The site on this target, a NifU N-terminal domain-containing protein from a Planctomycetota bacterium, posed a mixed chemical problem: one nanobody had to suit acidic side chains, exposed loop backbone and a nonpolar patch on the helices. All structures and binding outcomes here came from computation, not measurement.

Target sequence: MSILDEHFRNPSNAGVLEDADLRVEVENPVCGDLLRLFIARDEEGLVRDARFQVYGCPAAIGVGSLLTEVVSGKSREEVRELDREKIEAMIGGLPDDKEHAIVLAVDALKQVDGNW

Starting nanobody: QVQLVESGGGLVQPGGSLRLSCAASGFFFELYHMAWFRQAPGKEREGVSWLDHSGNRATYVDSVKDRFTISRHNANNTVYLQMNMLKPEDTAIYYCAAKDLRYKGPGEEAYIYWGQGTQVTVSS

A model of the two together, with the target as the first chain:
């Protein structure tokens, strides 16, 4: 069972974060998959909590769950270091049919950095 | 195969210092929270310090606060425990342990990988 399958079957952090101070939304315009991230930062600028919503395939849900766990506790600079190569390494490789979910994750992280 | 290997233990006088290291292999270290546990003779194993996967959030049991510092270096897959102002009651076998970043509770049962332990003895 892949890391993404584990996150899809038992997703972490699904839902809205009411006290989020940073909200982003990204969409794959071809398939319509949508990922929203909700982030709350602490007074030191670290990610205190993160939640996500996905309207899309299981892989997108799995990525949203993994991403919210990975960014928790990180500074802006550490979030910025999460590029595509890093995310793919964390997953342990990517089946061809799950590439769109990684693109959503990368786009979401770019929006997080851009709106920090 | 997954391994956690502790080192740096030994015999030290009260008030002394030791630095424990735990080298990890066989899993993606950055996806795991790390912790140190200890077991004194005749006692149950107890948590000592916890560090999240990012290395930015550390927690300590009250008896070691301000004396022990947990840290991690993700590039070399190592977690450390700097132990200062050591007391005889710190004498124990110290274990490094890892749990998946998704598990939130501090409970020992959530830790799936364990080292063999390193002995720390504090005596005159």
């Amino acid at each position: 069972m892949s890391i993404l399958d584990e996150h899809f079957r038992n997703p972490s952090n699904a839902g809205v974060l009411e006290d989020a101070d940073l909200r982003v939304e990204v969409e794959n315009p071809v398939c319509g998959d949508l990922l929203r991230l909700f982030i709350a930062r602490d007074e030191e600028g670290l990610v205190r909590d993160a939640r996500f919503q996905v309207y899309g395939c299981p892989a997108a849900i799995g990525v949203g769950s993994l991403l919210t766990e990975v960014v928790s506790g990180k500074s802006r600079e550490e979030v910025r270091e999460l590029d595509r190569e890093k995310i793919e390494a964390m997953i342990g490789g990517l089946p061809d049919d799950k590439e769109h979910a990684i693109v959503l994750a990368v786009d979401a992280l770019k929006q997080v950095d851009g709106n920090w | 195969q997954v391994q956690l290997v502790e080192s740096g233990g030994g015999l030290v006088q009260p008030g002394g210092s030791l630095r424990l290291s735990c080298a990890a292999s066989g899993f993606f270290f950055e996806l795991y929270h790390m912790a140190w546990f200890r077991q004194a003779p005749g006692k149950e194993r107890e948590g000592v310090s916890w560090l999240d996967h990012s290395g930015n959030r550390a927690t300590y049991v009250d008896s070691v606060k301000d004396r022990f510092t947990i840290s991690r270096h993700n590039a070399n897959n190592t977690v450390y425990l700097q132990m200062n102002m050591l007391k005889p009651e710190d004498t124990a076998i110290y274990y490094c342990a890892a749990k998946d970043l998704r598990y939130k509770g501090p409970g020992e049962e959530a830790y799936i990988y364990w080292g063999q332990g390193t002995q720390v003895t504090v005596s005159s």

Numbering runs sequentially along each chain, with no antibody scheme. At the start, the binder's CDR1 rested on target Ala89 and Met90, CDR2 hydrogen-bonded around target Gly73, and CDR3 reached target Glu6 and Glu69. Each trial altered the current lead, initially this design.

## Trial 1: CDR2 and CDR3

With Ser54→Gln + Arg57→Ile + Arg102→Ser, the binder ended up far worse in predicted binding. Ser54 and Arg57 had hydrogen-bonded to the backbone of target Gly73 and Val47, and Arg102 to target Glu6, Asn10 and Ser12. No reliable pose emerged, perhaps because isoleucine's side chain cannot hydrogen-bond and serine lacks arginine's reach.

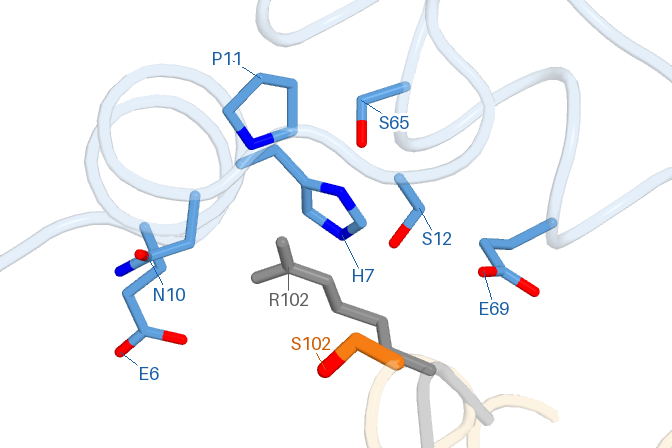
Arg102→Ser, overlaid on the earlier pose near target Glu6, Asn10, Ser12 and Glu69, with the old side chain gray, the new one orange and target residues blue. Throughout, dashed lines are the polar contacts of just the one model drawn; the text goes by what most predictions agree on, which may be fewer bonds.

## Trial 2: Positions 28 and 31

If Phe28→Arg + Leu31→Trp were made, the prediction ran, binding would be compromised. Both CDR1 residues had lain against target Met90, and Phe28 also against Ala89. The variant's placement was uncertain; a charge and a bulky ring may have suited this nonpolar patch poorly.

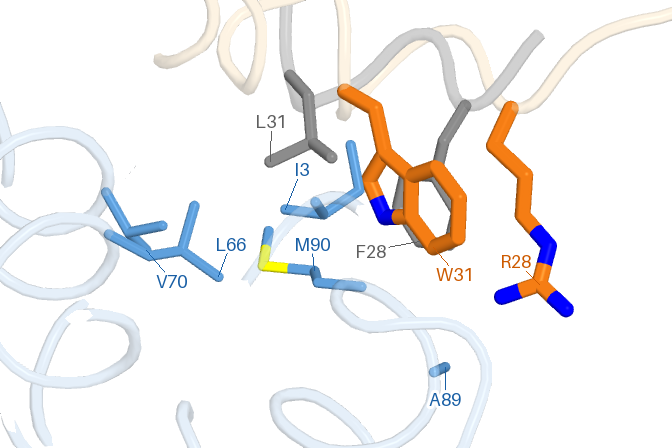
Phe28→Arg + Leu31→Trp beside target Val70, Ala89 and Met90.

## Trial 3: Position 52

Introducing Asp52→Phe sharply lowered predicted binding. This CDR2 aspartate had only grazed target Gly73, yet its replacement left no trustworthy pose. That contact hardly explained the loss; the aspartate may have helped shape its own loop.

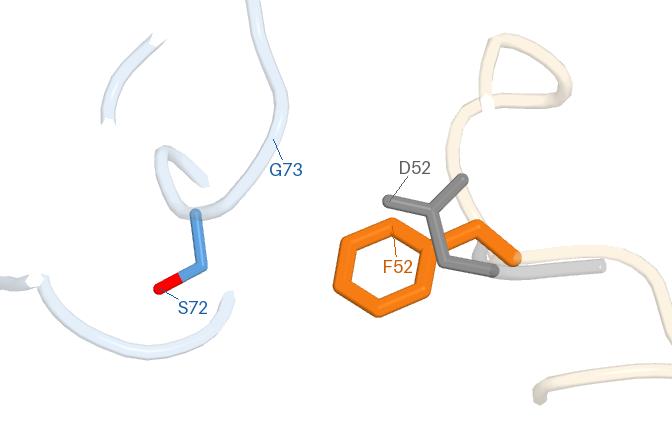
Asp52→Phe near target Ser72 and Gly73.

## Trial 4: Positions 30 and 31

I'd call Glu30→Asp + Leu31→Met a heavy loser for predicted binding. Glu30 had formed a salt bridge with target Lys86, next to Leu31 on target Met90. Both changes kept the chemical class but altered reach or shape, which may be why no dependable complex appeared.

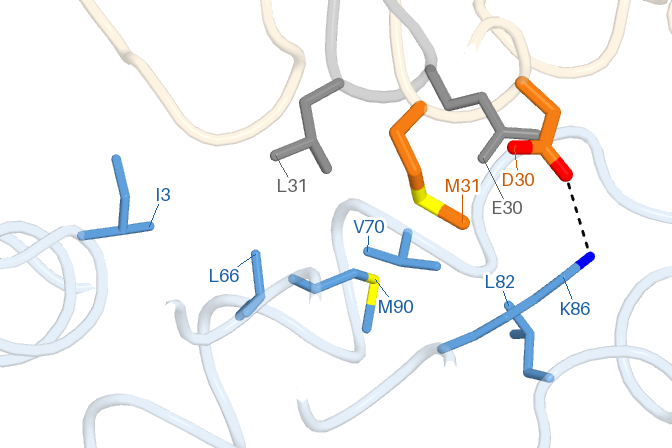
Glu30→Asp + Leu31→Met near target Lys86 and Met90.

## Trial 5: Positions 54, 57 and 101

As for Ser54→Asp + Arg57→His + Leu101→Gly, computed binding ended up much worse, with no credible pose. Glycine removed the CDR3 side chain that had rested on target Glu69. In CDR2, aspartate brought negative charge toward backbone carbonyls and histidine shortened the reach to target Val47; any of these could have hurt.

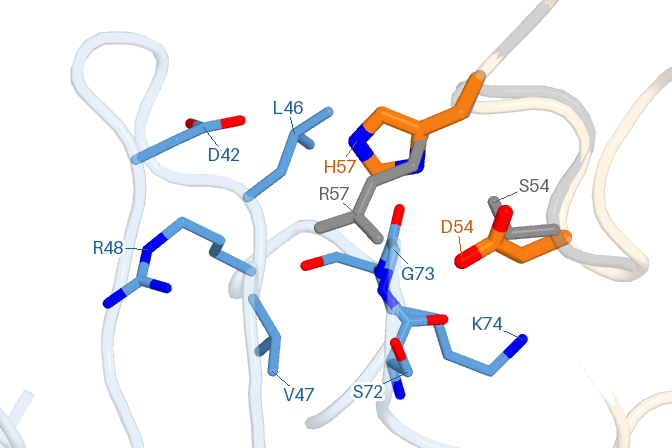
Ser54→Asp + Arg57→His, overlaid on the earlier pose near target Val47 and Gly73.

## Trial 6: Positions 28 and 54

Had Phe28→Tyr + Ser54→Gln been made, binding would probably have been badly compromised. Tyrosine kept the ring that had met target Ala89 and Met90, while glutamine lengthened the side chain beside target Gly73. The pose was unresolved, as with Gln54 in trial 1, although neither trial tested it alone.

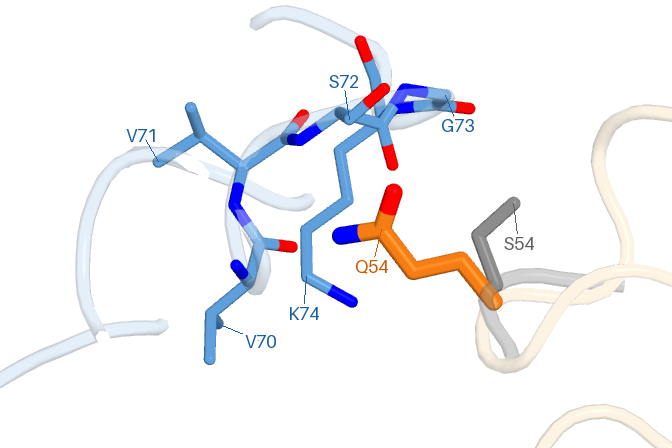
Ser54→Gln, overlaid on the earlier pose near target Ser72, Gly73 and Lys74.

## Trial 7: Positions 30 and 101

Introducing Glu30→Asp + Leu101→Val greatly lowered modelled binding. Each side chain lost a carbon, plausibly falling short of its former partner, target Lys86 or Glu69 respectively. Without a reliable pose, that remained a guess.

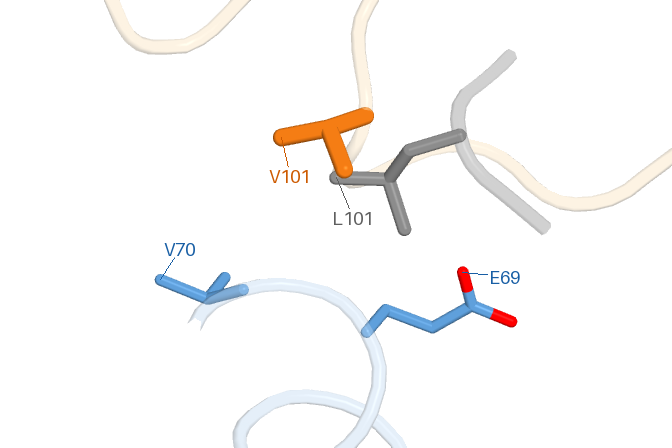
Leu101→Val beside target Glu69 and Val70.

## Trial 8: Position 100

I'd call Asp100→Arg a winner for predicted binding, and it became the current lead. The CDR3 aspartate had no steady partner, whereas arginine formed a salt bridge with target Glu6. Binder Arg102 also took over from Lys104 in pairing with target Glu69, while binder His53 lost its hydrogen bond to that residue's backbone. Reversing the charge probably suited this acidic surface.

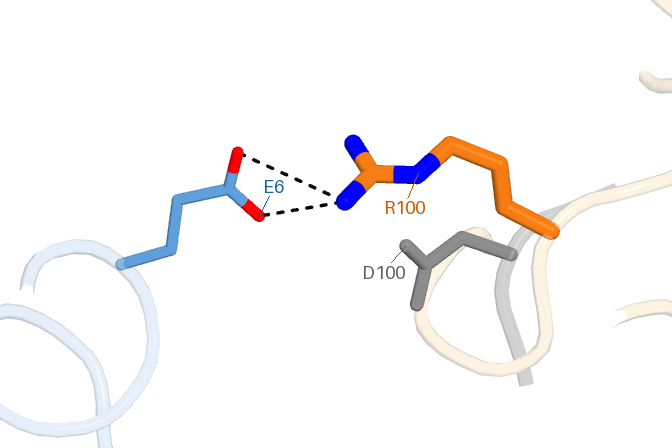
Asp100→Arg with target Glu6.

## Trial 9: Positions 52, 54 and 100

With Asp52→Leu + Ser54→Arg + Arg100→Gly, the binder ended up far worse in expected binding and could not be placed reliably. Glycine gave up the new salt bridge to target Glu6, and the two larger CDR2 residues may have crowded the loop at target Gly73.

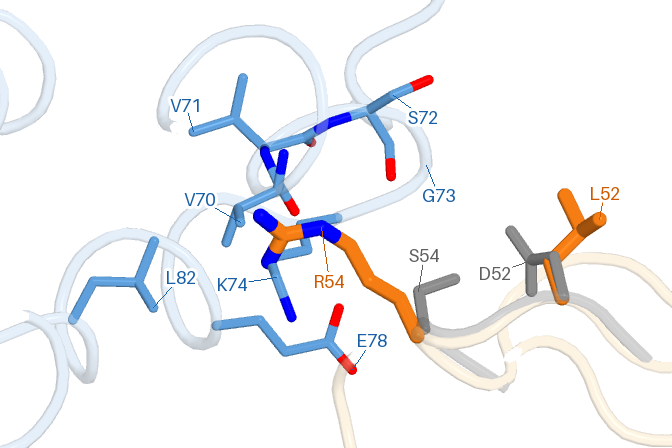
Asp52→Leu + Ser54→Arg, overlaid on the earlier pose near target Gly73, Lys74 and Glu78.

## Trial 10: Positions 31, 54 and 56

If Leu31→Val + Ser54→Asp + Asn56→Phe were made, the model suggested, binding would suffer severely. No convincing pose remained. Asn56 had touched target Leu46 and hydrogen-bonded to Gly73 and Glu78, bonds a phenyl ring cannot supply. Valine also offered less reach toward target Met90, and aspartate removed the hydroxyl beside Gly73.

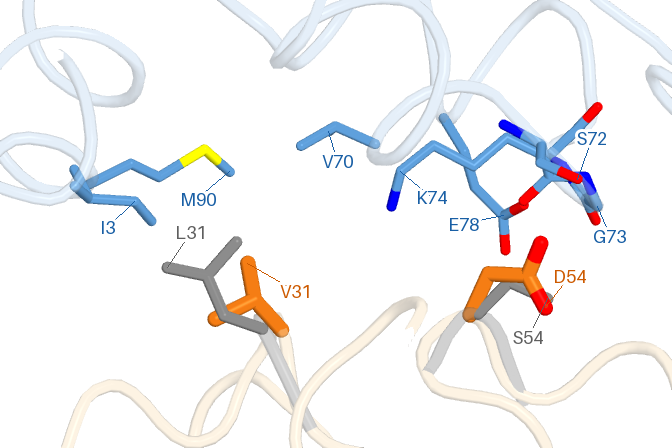
Leu31→Val + Ser54→Asp, overlaid on the earlier pose near target Gly73, Glu78 and Met90.

## Trial 11: Positions 28, 54 and 101

Introducing Phe28→Trp + Ser54→Leu + Leu101→His lowered predicted binding steeply and left the pose undetermined. Tryptophan enlarged the ring on target Ala89 and Met90, leucine removed the hydroxyl near target Gly73, and histidine put polarity where Leu101 had met target Glu69 and Val70. Their effects could not be separated.

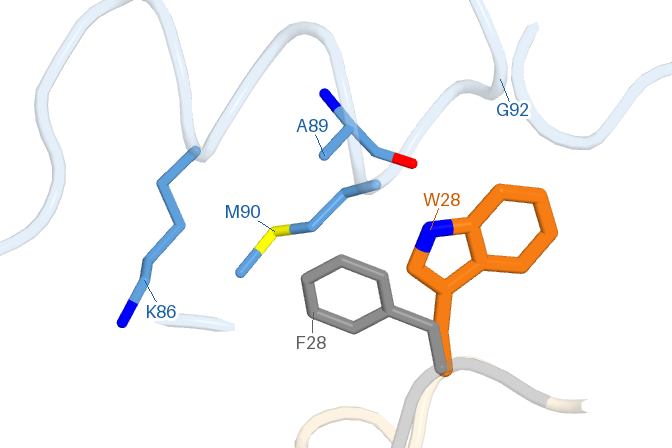
Phe28→Trp, overlaid on the earlier pose near target Lys86, Ala89 and Met90.

## Trial 12: Positions 28 and 54

I'd call Phe28→Ile + Ser54→Thr a winner for computed binding, and both changes entered the current lead. Threonine kept the hydrogen bond to target Gly73 and added contact with Lys74, plausibly through its extra methyl. Ile28 held target Met90 but not Ala89. Binder Glu30 lost its salt bridge, and binder Arg102 traded a hydrogen bond to target Glu6 and packing against His7 for a hydrogen bond to His7. Neither change could claim the gain alone.

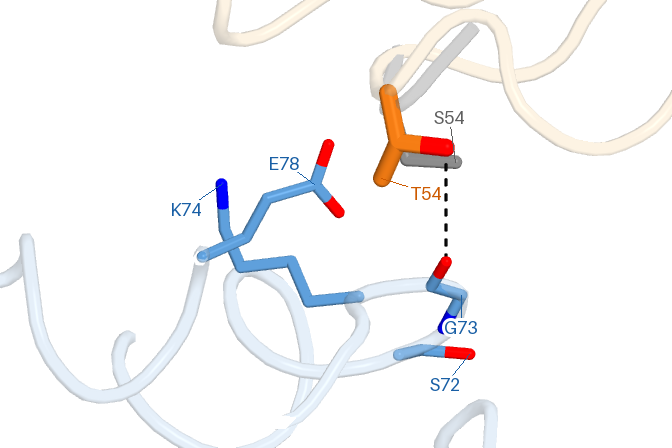
Ser54→Thr beside target Gly73 and Lys74.

## Trial 13: Positions 101 and 102

As for Leu101→Trp + Arg102→Leu, predicted binding ended up far worse, with no secure pose. Arg102 had linked target His7, Asn10, Ser12 and Glu69 through polar contacts that a leucine side chain cannot make. Tryptophan may also have overfilled Leu101's place on target Glu69 and Val70.

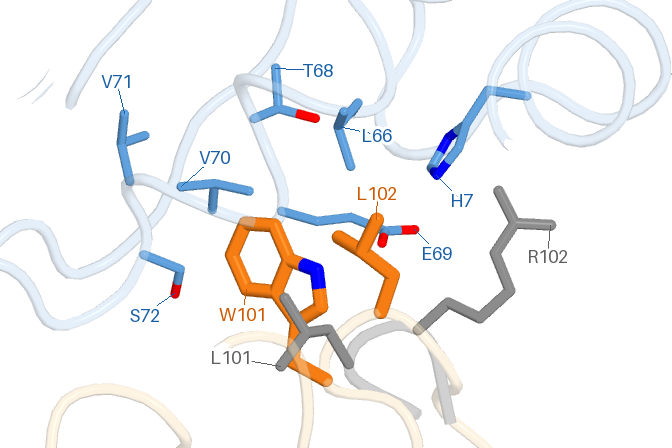
Leu101→Trp + Arg102→Leu, overlaid on the earlier pose near target His7, Glu69 and Val70.

## Trial 14: Positions 28, 105 and 112

Had Ile28→Tyr + Gly105→Asp + Ile112→Glu been made, binding would probably have improved, so all three joined the current lead. Tyrosine regained target Ala89 while keeping Met90, suggesting that a ring covered the patch more fully. CDR3 positions 105 and 112 had no steady target contact before or after, though indirect effects remained possible. Tyr28's acceptance here also pointed suspicion at Gln54 in trial 6.

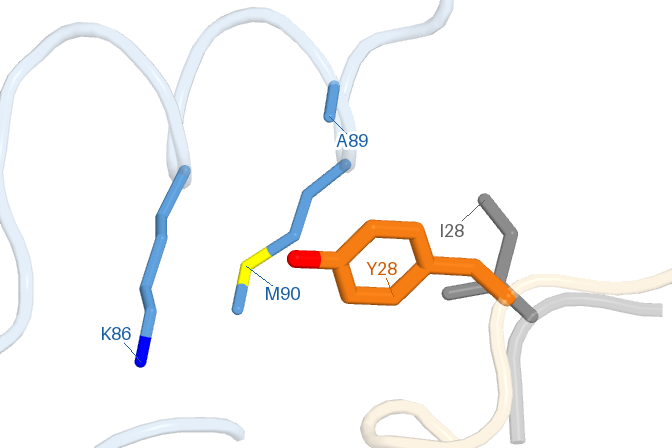
Ile28→Tyr beside target Ala89 and Met90.

## Trial 15: Position 57

Introducing Arg57→Gly greatly lowered expected binding. In the current lead, Arg57 hydrogen-bonded to target Ser72 and lay against Gly73; glycine held neither. Target Val70 also exchanged contact with binder Leu101 for His53. The arginine probably helped anchor CDR2, and glycine may have loosened the loop too.

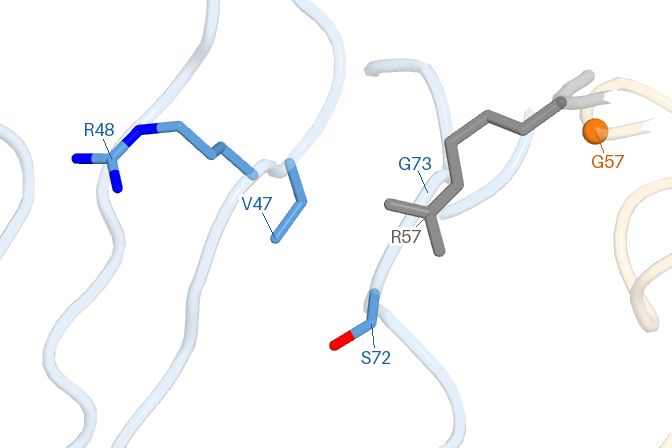
Arg57→Gly near target Val47, Ser72 and Gly73.

## Trial 16: Position 31

I'd call Leu31→Asn a loser for modelled binding. Asparagine still touched target Met90 and added a hydrogen bond to its backbone, and binder Glu30 recovered its salt bridge to target Lys86. The contacts thus did not explain the decline; burying an amide on a nonpolar patch may have cost more than the new bonds repaid.

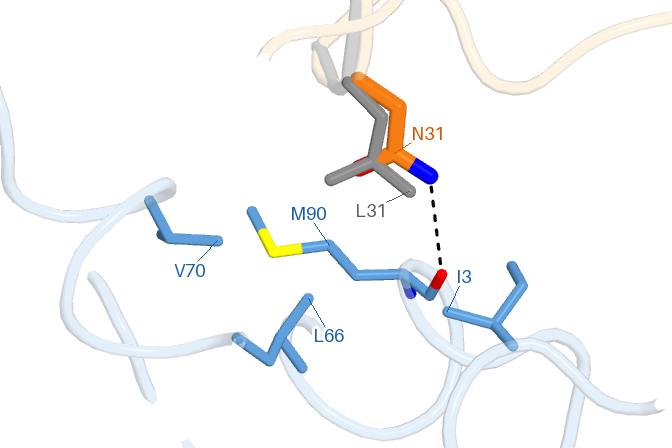
Leu31→Asn near target Ile3, Leu66, Val70 and Met90.

## Trial 17: Positions 54 and 57

With Thr54→Ile + Arg57→Pro, the binder ended up much worse in predicted binding, and its pose was uncertain. Isoleucine kept threonine's branching but lacked its hydroxyl beside target Gly73. Proline removed the side chain that had bonded to target Ser72 and may have distorted CDR2.

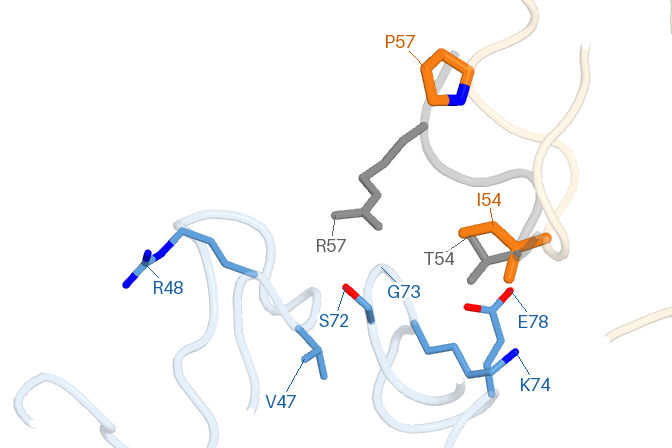
Thr54→Ile + Arg57→Pro near target Ser72, Gly73 and Lys74.

## What the target wanted

The best design came from trial 14 and carried Phe28→Tyr + Ser54→Thr + Asp100→Arg + Gly105→Asp + Ile112→Glu relative to the start. Its predicted binding was far better than the starting design's, with a confidently modelled interface.

Final nanobody: QVQLVESGGGLVQPGGSLRLSCAASGFYFELYHMAWFRQAPGKEREGVSWLDHTGNRATYVDSVKDRFTISRHNANNTVYLQMNMLKPEDTAIYYCAAKRLRYKDPGEEAYEYWGQGTQVTVSS

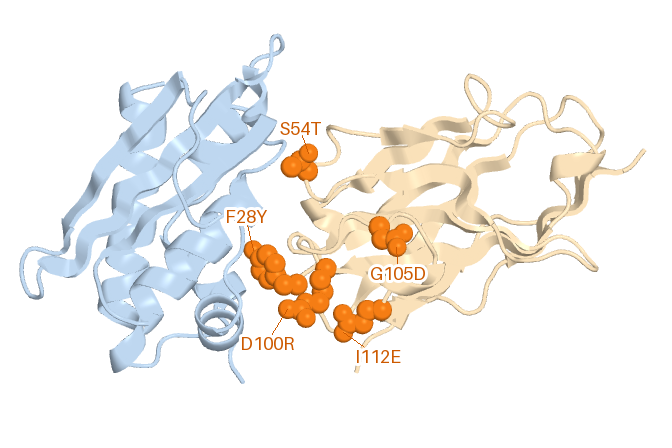
The final complex, with the target pale blue, the binder pale orange and side chains differing from the start as orange spheres.

The predictions favored three kinds of chemistry. In CDR3, long positive side chains suited the acidic surface, with Arg100 on target Glu6 and Arg102 on Glu69 and nearby polar groups, while Leu101 covered target Glu69 and Val70. In CDR2, they favored hydrogen bonding around target Ser72 and Gly73 through His53, a small hydroxyl residue at 54, Arg57 and Asn56, which also reached target Glu78. In CDR1, they favored largely nonpolar cover for target Met90 from Leu31 and Tyr28, though isoleucine also served at 28.

Single changes argued against phenylalanine at 52, glycine at 57 and asparagine at 31. Combined changes argued, less directly, against large or charged residues at 54 and against replacing Asn56, Leu101 or Arg102. The salt bridge to target Lys86 appeared dispensable, and extra polar contacts did not by themselves mean better predicted binding.